# A nanobody against a Rhodobacterales host attachment protein

The surface this nanobody covered on the Rhodobacterales host attachment protein consisted mainly of neighbouring β-strands and their flanking loops, with hydrophobic side chains lying among charged ones. All structures and effects on binding described here came from structure prediction and were not measured.

Target sequence: MKRMQKGAYALIADGARALLVENIGTALAPELAVIRREEQENPPSGAQGTDKPGRMPDPGQGQRSAVENTDWHQLAEDRFAAGIAEMLGKLAQKGAFREIILVAPPKTLAELREKMPGAVRDRVVAEINKDLTGMPLDKIGVRIKEILDEMSG

Starting nanobody: QVQLQESGGGLVQAGGSLRLSCAASGNISNIYRMGWYRQAPGKEREFVASIFSDGDTNYADSVKGRFTISRDNAKNTVYLQMNSLKPEDTAVYYCAVVIYTRGRYITLTDYWGQGTQVTVSS

A model of the two together, with the target as the first chain:
């Protein structure tokens, strides 16, 4: 049965915000302490396109502009997920947590899963496919417990 | 705001025992967790053992069965009994205390001791 045990971490994230918490209560009565809060700034589309590292085989003017502007929000989200994965890796190496629950929309979960080091992946005890970043912290703990209970049931 | 006083380090032969102590004082009403970490020369600091305020304990695999963490609640002191010591246990041992603060959010603050040298000779 998967539960958010005392001392377990949870990452609550979407493409632009991340909240890293620890349950300092019990699994049945969670109390979430904030370890870290991250938020990214998405620069304007033109700024994102000026130094994009991607290579185009055909660098025509119009195609360059279209490629530079294509999916800039997704690209920014990819960099954000990589930063989160690196942070979690450093914390895992230091023994900051033994168990972590990932809570994020499907795209963010996929990017985190792809980018996280093995040390973090080995500590993931559950993934919750929901964006809870807008929810008050005291409700997030209760909501995670409810979802995990349903997953175990 | 929190002061940590470590003691008990020293030189010991392999197979021997040492007991480390760490007393916490100052603004300590909200201790969530106390523990021990160690750092050998040229290596990163690594987790050894921890004890929560309710008495639950955790150990690194490398020390399970040999080390025992305990605490004296009245003195806010954590102990690490280290038995069957090996040369690989040679390191500076650091006490750590984690305090929670209730405000707009619950936050955690780590406090670290100065470290005490443990040297295990063959």
């Amino acid at each position: 049965m998967k539960r958010m045990q005392k001392g377990a971490y949870a990452l609550i994230a979407d493409g632009a915000r991340a909240l890293l918490v620890e349950n300092i209560g019990t699994a049945l009565a969670p109390e979430l302490a904030v370890i870290r809060r991250e938020e990214q700034e998405n620069p304007p589309s033109g700024a994102q396109g000026t130094d994009k590292p991607g290579r185009m085989p055909d660098p025509g003017q119009g195609q360059r502009s279209a490629v530079e502007n294509t999916d800039w929000h997704q690209l920014a989200e990819d960099r954000f997920a990589a930063g989160i994965a690196e942070m979690l890796g450093k914390l895992a190496q230091k023994g900051a947590f033994r168990e972590i629950i990932l809570v994020a929309p499907p795209k963010t979960l996929a990017e985190l899963r792809e980018k996280m080091p093995g040390a973090v992946r080995d500590r993931v005890v559950a993934e919750i496919n929901k964006d809870l970043t807008g929810m008050p912290l005291d409700k997030i703990g209760v909501r995670i417990k409810e979802i995990l209970d349903e997953m175990s049931g | 705001q929190v002061q940590l006083q470590e003691s008990g380090g020293g030189l010991v032969q392999a197979g021997g025992s040492l007991r480390l102590s760490c007393a916490a004082s100052g603004n300590i009403s909200n201790i969530y967790r106390m523990g021990w970490y160690r750092q050998a020369p040229g290596k990163e600091r690594e987790f050894v053992a921890s004890i929560f305020s309710d008495g639950d304990t955790n150990y690194a695999d490398s020390v399970k069965g040999r080390f025992t963490i305990s605490r004296d609640n009245a003195k806010n002191t954590v102990y690490l009994q280290m038995n069957s010591l090996k040369p690989e246990d040679t390191a500076v041992y650091y006490c750590a205390v984690v305090i929670y603060t209730r405000g707009r959010y619950i936050t955690l603050t780590d406090y670290w001791g100065q470290g005490t040298q443990v040297t295990v000779s063959s």

Residues are numbered sequentially along each chain, without an antibody numbering scheme. Initially, the binder's CDR1 met target Glu22 and Ile24, CDR2 lay against Lys6 and Gly7, and CDR3 ran along Glu31 to Val34. Each variant was made from, and compared with, the best design so far, called the incumbent.

## The Ile24 patch and the Arg98 edge

Scoring Y32M with Y100M suggested far poorer binding. Both binder tyrosines had packed against target Ile24, and Tyr32 had also hydrogen-bonded to Glu22 and the backbone of Gly7 and Asn23. Methionine offers neither ring nor hydroxyl, but the variant could not be placed reliably, and neither mutation could be singled out.

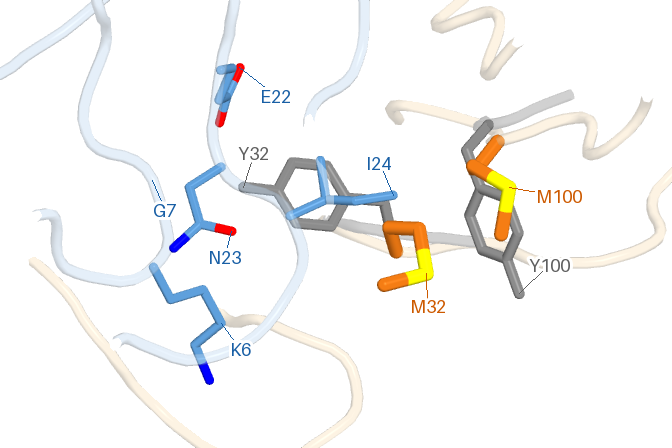
Y32M and Y100M overlaid on the earlier pose near target Glu22 and Ile24, with old side chains gray, new ones orange and target residues blue. Only one of the repeated predictions is pictured each time, with dashes for its possible hydrogen bonds; the text counts only contacts that most of the models share.

N58G lowered the predicted affinity. Binder Asn58 had only grazed target Arg98, and glycine made no steady contact. The framework gained contacts with target Gln93, Gly95 and Arg123, while binder Tyr32, Asp56 and Tyr100 each lost one. Glycine's flexibility may have loosened CDR2.

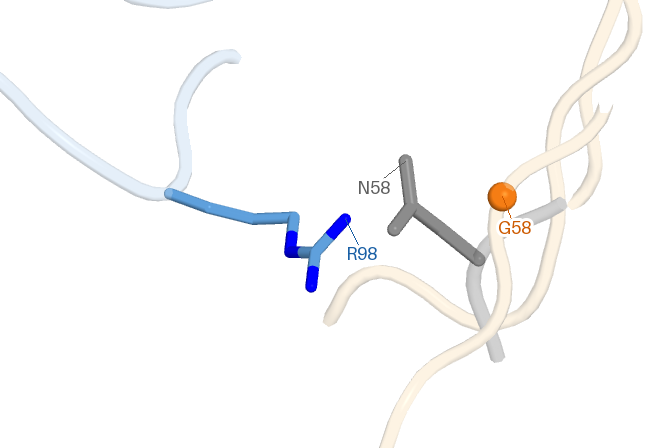
N58G beside target Arg98.

Modeling suggested that, upon I106L, the binder lost affinity. Leucine kept isoleucine's packing against target Ile24, Glu31 and Ala33 and its backbone hydrogen bond with Val34, so the contacts did not explain the loss.

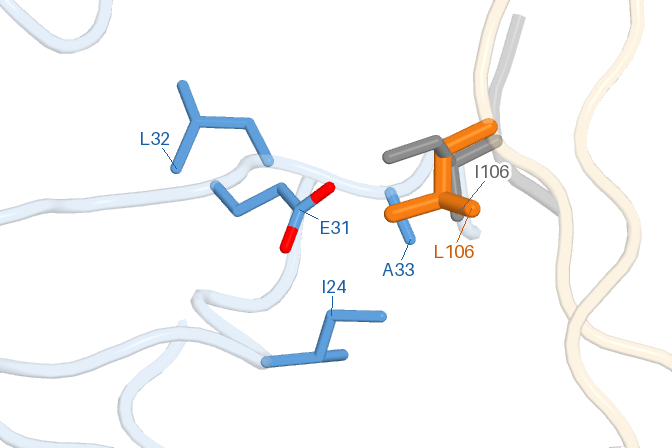
I106L with target Ile24, Glu31 and Ala33.

Y32M together with T107M scored as a much weaker predicted binder. No dependable pose emerged. Binder Thr107 had merely brushed target Val34, making the loss of Tyr32's ring and hydrogen bonds the likelier cause, though this was not isolated.

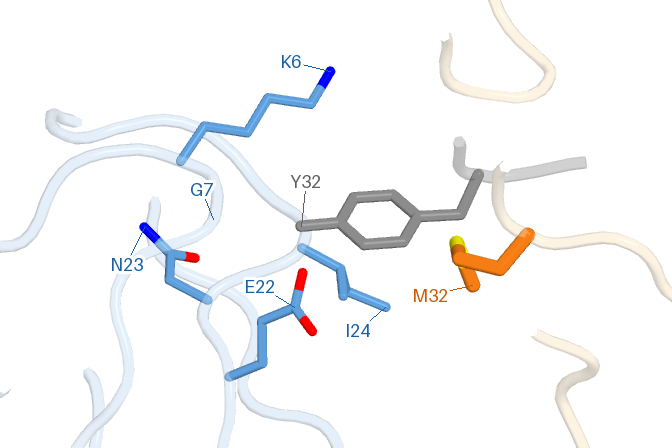
Y32M near target Gly7, Glu22, Asn23 and Ile24.

## CDR3 along the Val34 strand

L108M sharply lowered the computed affinity. Methionine packed against target Glu22, Ile24 and Ala33 just as leucine had, but binder Tyr32 lost its bond to the Asn23 backbone and Asp56 its packing against Lys6. Branched leucine may have seated the loop more precisely than flexible methionine.

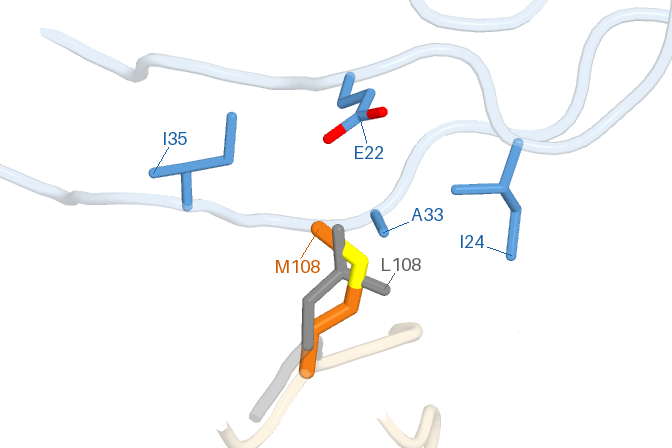
L108M among target Glu22, Ile24, Ala33 and Ile35.

Upon Y100L with I106P, the binder gained affinity in the model, and this variant became the incumbent. Binder Leu100 retained tyrosine's contact with target Ile24. Pro106 gave up packing against Ile24 and Glu31 but kept Ala33 and the backbone bond with Val34.

Binder Leu108 added a second backbone bond to Val34, and Glu44 reached target Gln93, although Tyr32 lost its Asn23 bond. Proline may have stiffened CDR3 in a shape suited to pairing with the strand, but the credit belonged to both mutations jointly.

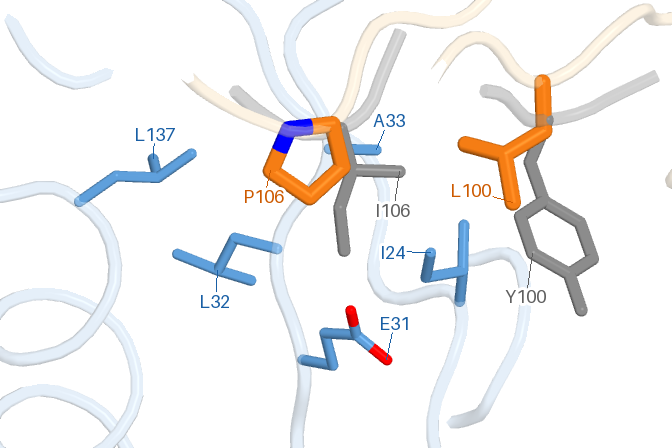
I106P and Y100L near target Ile24, Glu31 and Ala33.

## Lys6 and the CDR3 contacts

Scoring D54E suggested essentially unchanged binding, so the incumbent stayed. The longer glutamate preserved the salt bridge to target Lys6, while binder Asp56 lost its own. One acidic partner may have been enough for that lysine.

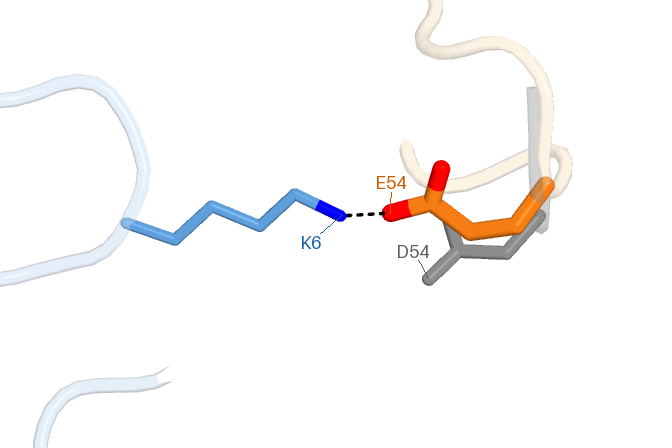
D54E beside target Lys6.

F52Y combined with P106I reduced the expected affinity. Binder Tyr52 packed against target Lys6 as phenylalanine had. Ile106 regained Ile24, but binder Leu100 lost that same contact, Arg102 its salt bridge to Glu31, and Leu108 its packing against Ile35. These losses clustered in CDR3, pointing tentatively to the removal of proline.

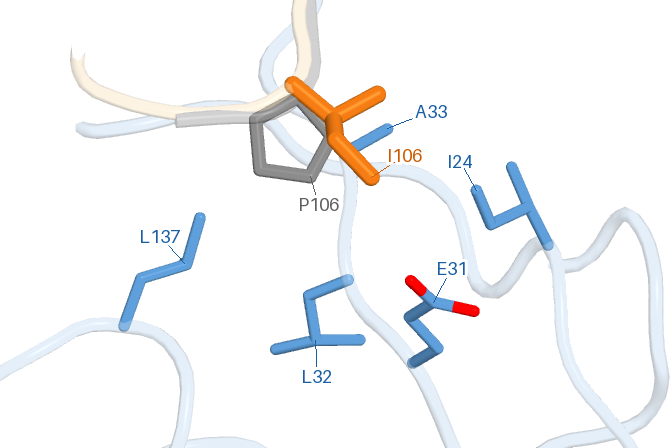
P106I near target Ile24, Glu31 and Ala33.

Modeling suggested a large loss of affinity upon Y59R with L108G. The resulting pose was too uncertain to interpret. Binder Tyr59 had hardly reached target Arg98, whereas Leu108 had contacted Glu22, Ile24, Ala33, Val34 and Ile35. Removing that central side chain plausibly mattered more, though arginine could also have been repelled by Arg98.

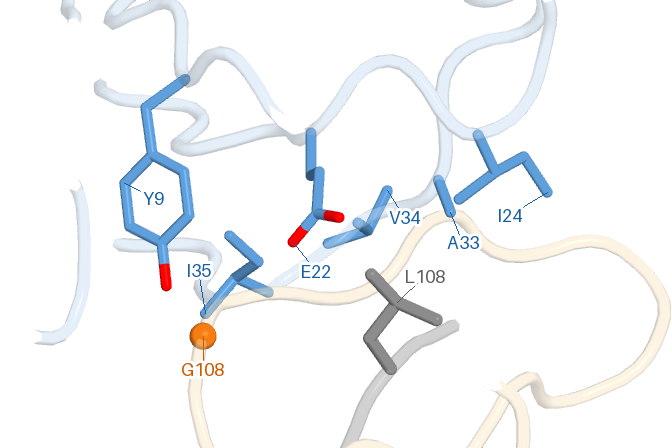
L108G overlaid on the earlier pose among target Glu22, Ile24, Ala33 and Ile35.

L100F with R102N was scored as a weaker predicted binder. Phenylalanine still packed against target Ile24, but the short, neutral asparagine lost arginine's salt bridge to Glu31. Binder Pro106 newly touched target Leu137. The missing charge pair was a reasonable explanation, although the bulkier ring could have contributed.

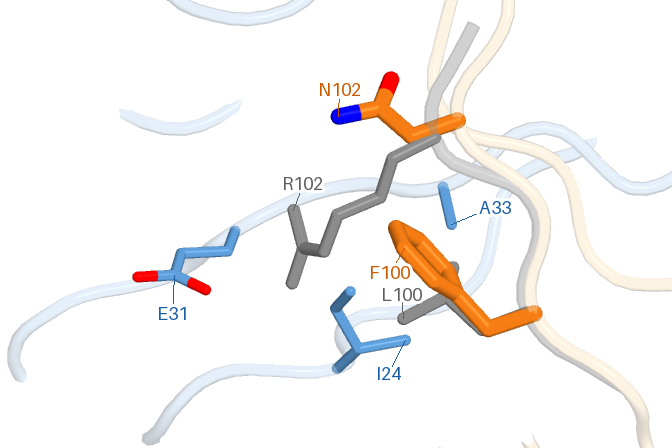
L100F and R102N near target Ile24 and Glu31.

## Arg98 and the strand face

N58D with D110Y raised the predicted affinity, and the pair was carried forward. Binder Asp58 turned a glancing contact with target Arg98 into a salt bridge. Binder Asp110 had lacked a steady partner, whereas Tyr110 packed against target Ile35 and hydrogen-bonded to Tyr9 and Glu22. Tyrosine suited this mixed surface, offering a ring for the hydrophobic side chain and a hydroxyl for the polar ones. Either mutation, or both, could have driven the gain.

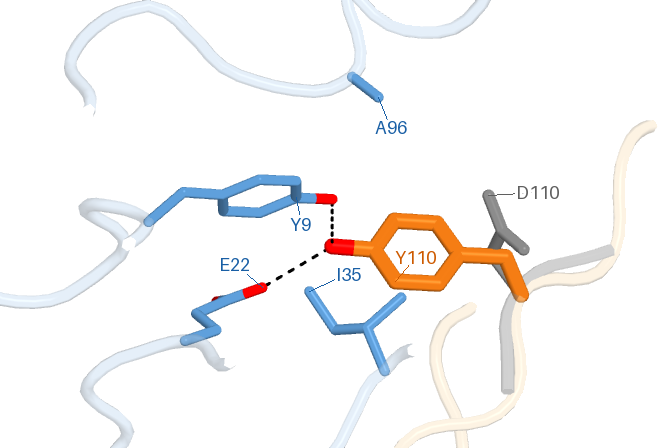
D110Y with target Tyr9, Glu22 and Ile35.

Upon P106V, the binder lost much of its modelled affinity. Valine kept the contact with target Ala33 and the Val34 backbone bond, but binder Leu100 came off Ile24, as it had when isoleucine replaced proline. This supported the inference that proline's backbone constraint organized the loop.

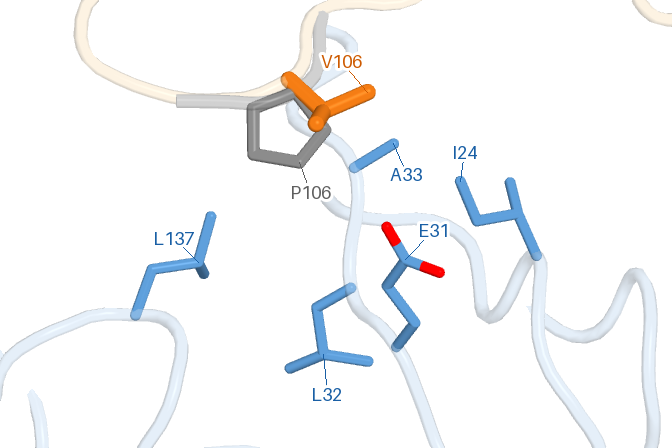
P106V near target Ile24 and Ala33.

## CDR1 and CDR2 from Lys6 to Arg98

Scoring Y32H with L108M suggested far poorer binding. In the incumbent, binder Tyr32 hydrogen-bonded to target Glu22 and packed against Ile24, while Leu108 lay across the strands. The variant had no trustworthy pose. Because L108M alone had already been very costly, little could be learned about histidine.

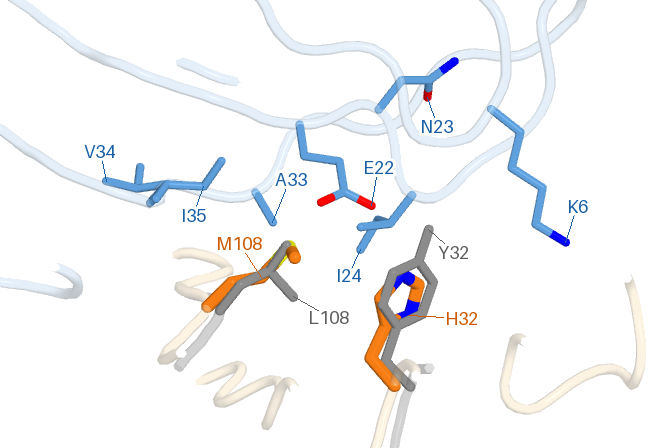
L108M and Y32H near target Glu22, Ile24 and Ala33.

F52Y on its own raised the computed affinity and became the incumbent. Both rings packed against target Lys6, and the added hydroxyl showed no new bond, leaving the gain unexplained by contacts. The result suggested that P106I had caused the earlier pair's loss, although the background had since changed.

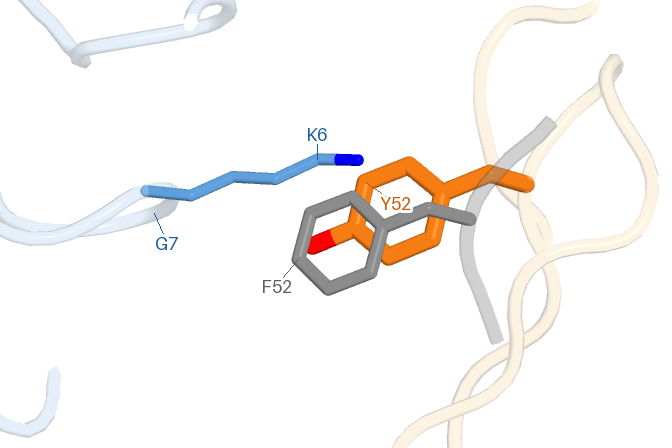
F52Y beside target Lys6 and Gly7.

Modeling suggested that, upon Y32I with D58W, the binder lost a great deal of affinity. Binder Ile32 still touched target Ile24, but Trp58 traded the Arg98 salt bridge for packing, and the pose shifted. Binder Phe47 gained a contact with Gly95 and Tyr52 a hydrogen bond to Glu22, while Tyr37, Glu44 and Arg45 lost contacts with target Gly95, Arg123 and Lys94, respectively. Tryptophan's bulk may have displaced the framework, but its effect was not separated from that of Y32I.

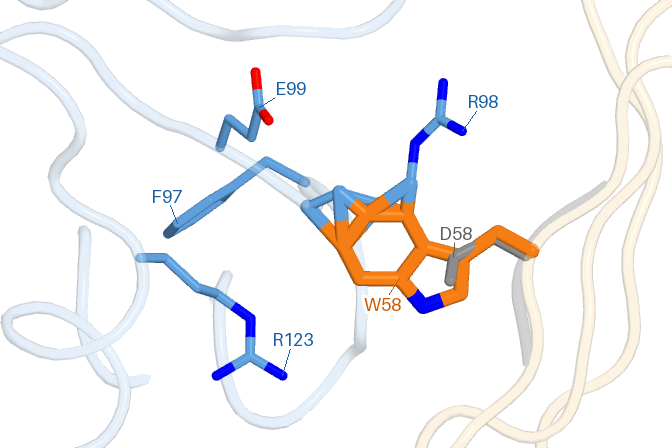
D58W near target Arg98 and Arg123, with the old binder overlaid on the new pose.

## What the target favored

The best design carried F52Y, N58D, Y100L, I106P and D110Y. It was predicted to bind far better than the starting nanobody, with a confidently modelled interface.

Final nanobody: QVQLQESGGGLVQAGGSLRLSCAASGNISNIYRMGWYRQAPGKEREFVASIYSDGDTDYADSVKGRFTISRDNAKNTVYLQMNSLKPEDTAVYYCAVVILTRGRYPTLTYYWGQGTQVTVSS

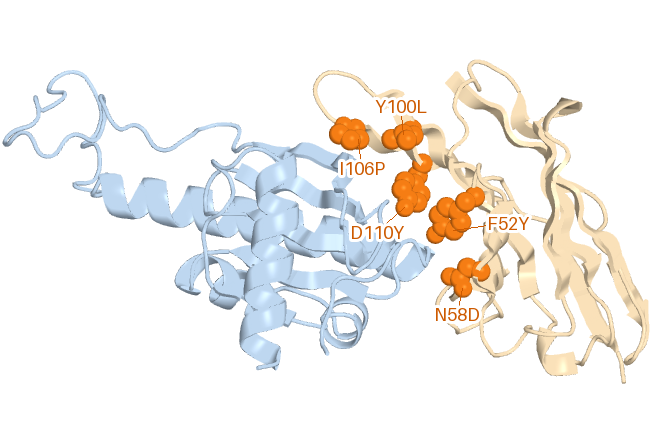
The final complex, with the target pale blue, the binder pale orange and side chains differing from the start as orange spheres.

At the centre, the predictions favored hydrophobic packing against target Ile24, Ala33 and Ile35, with backbone pairing to Val34. The binder did best with leucine at 108, proline at 106 and, alongside that proline, leucine at 100. Tyrosine suited binder positions 52 and 110, next to target Lys6 and Tyr9, respectively. Tyr32 appeared worth keeping, since every replacement fared far worse, though always with a second mutation.

Around that centre, the preferred design matched charges: binder Arg33 and Arg102 with target Glu22 and Glu31, and binder Asp56, Asp58 and Glu44 with target Lys6, Arg98 and Arg123. Either acid served at binder position 54. Framework contacts with target Gln93 to Ala96 completed the interface, although those binder residues were never varied.

The predictions argued against methionine at binder position 108, valine or leucine at 106, and glycine at 58. Paired mutations also cautioned against glycine at 108, tryptophan at 58 and removing the charge at 102. Along the strands, even conservative swaps that kept their own contacts were predicted to weaken binding.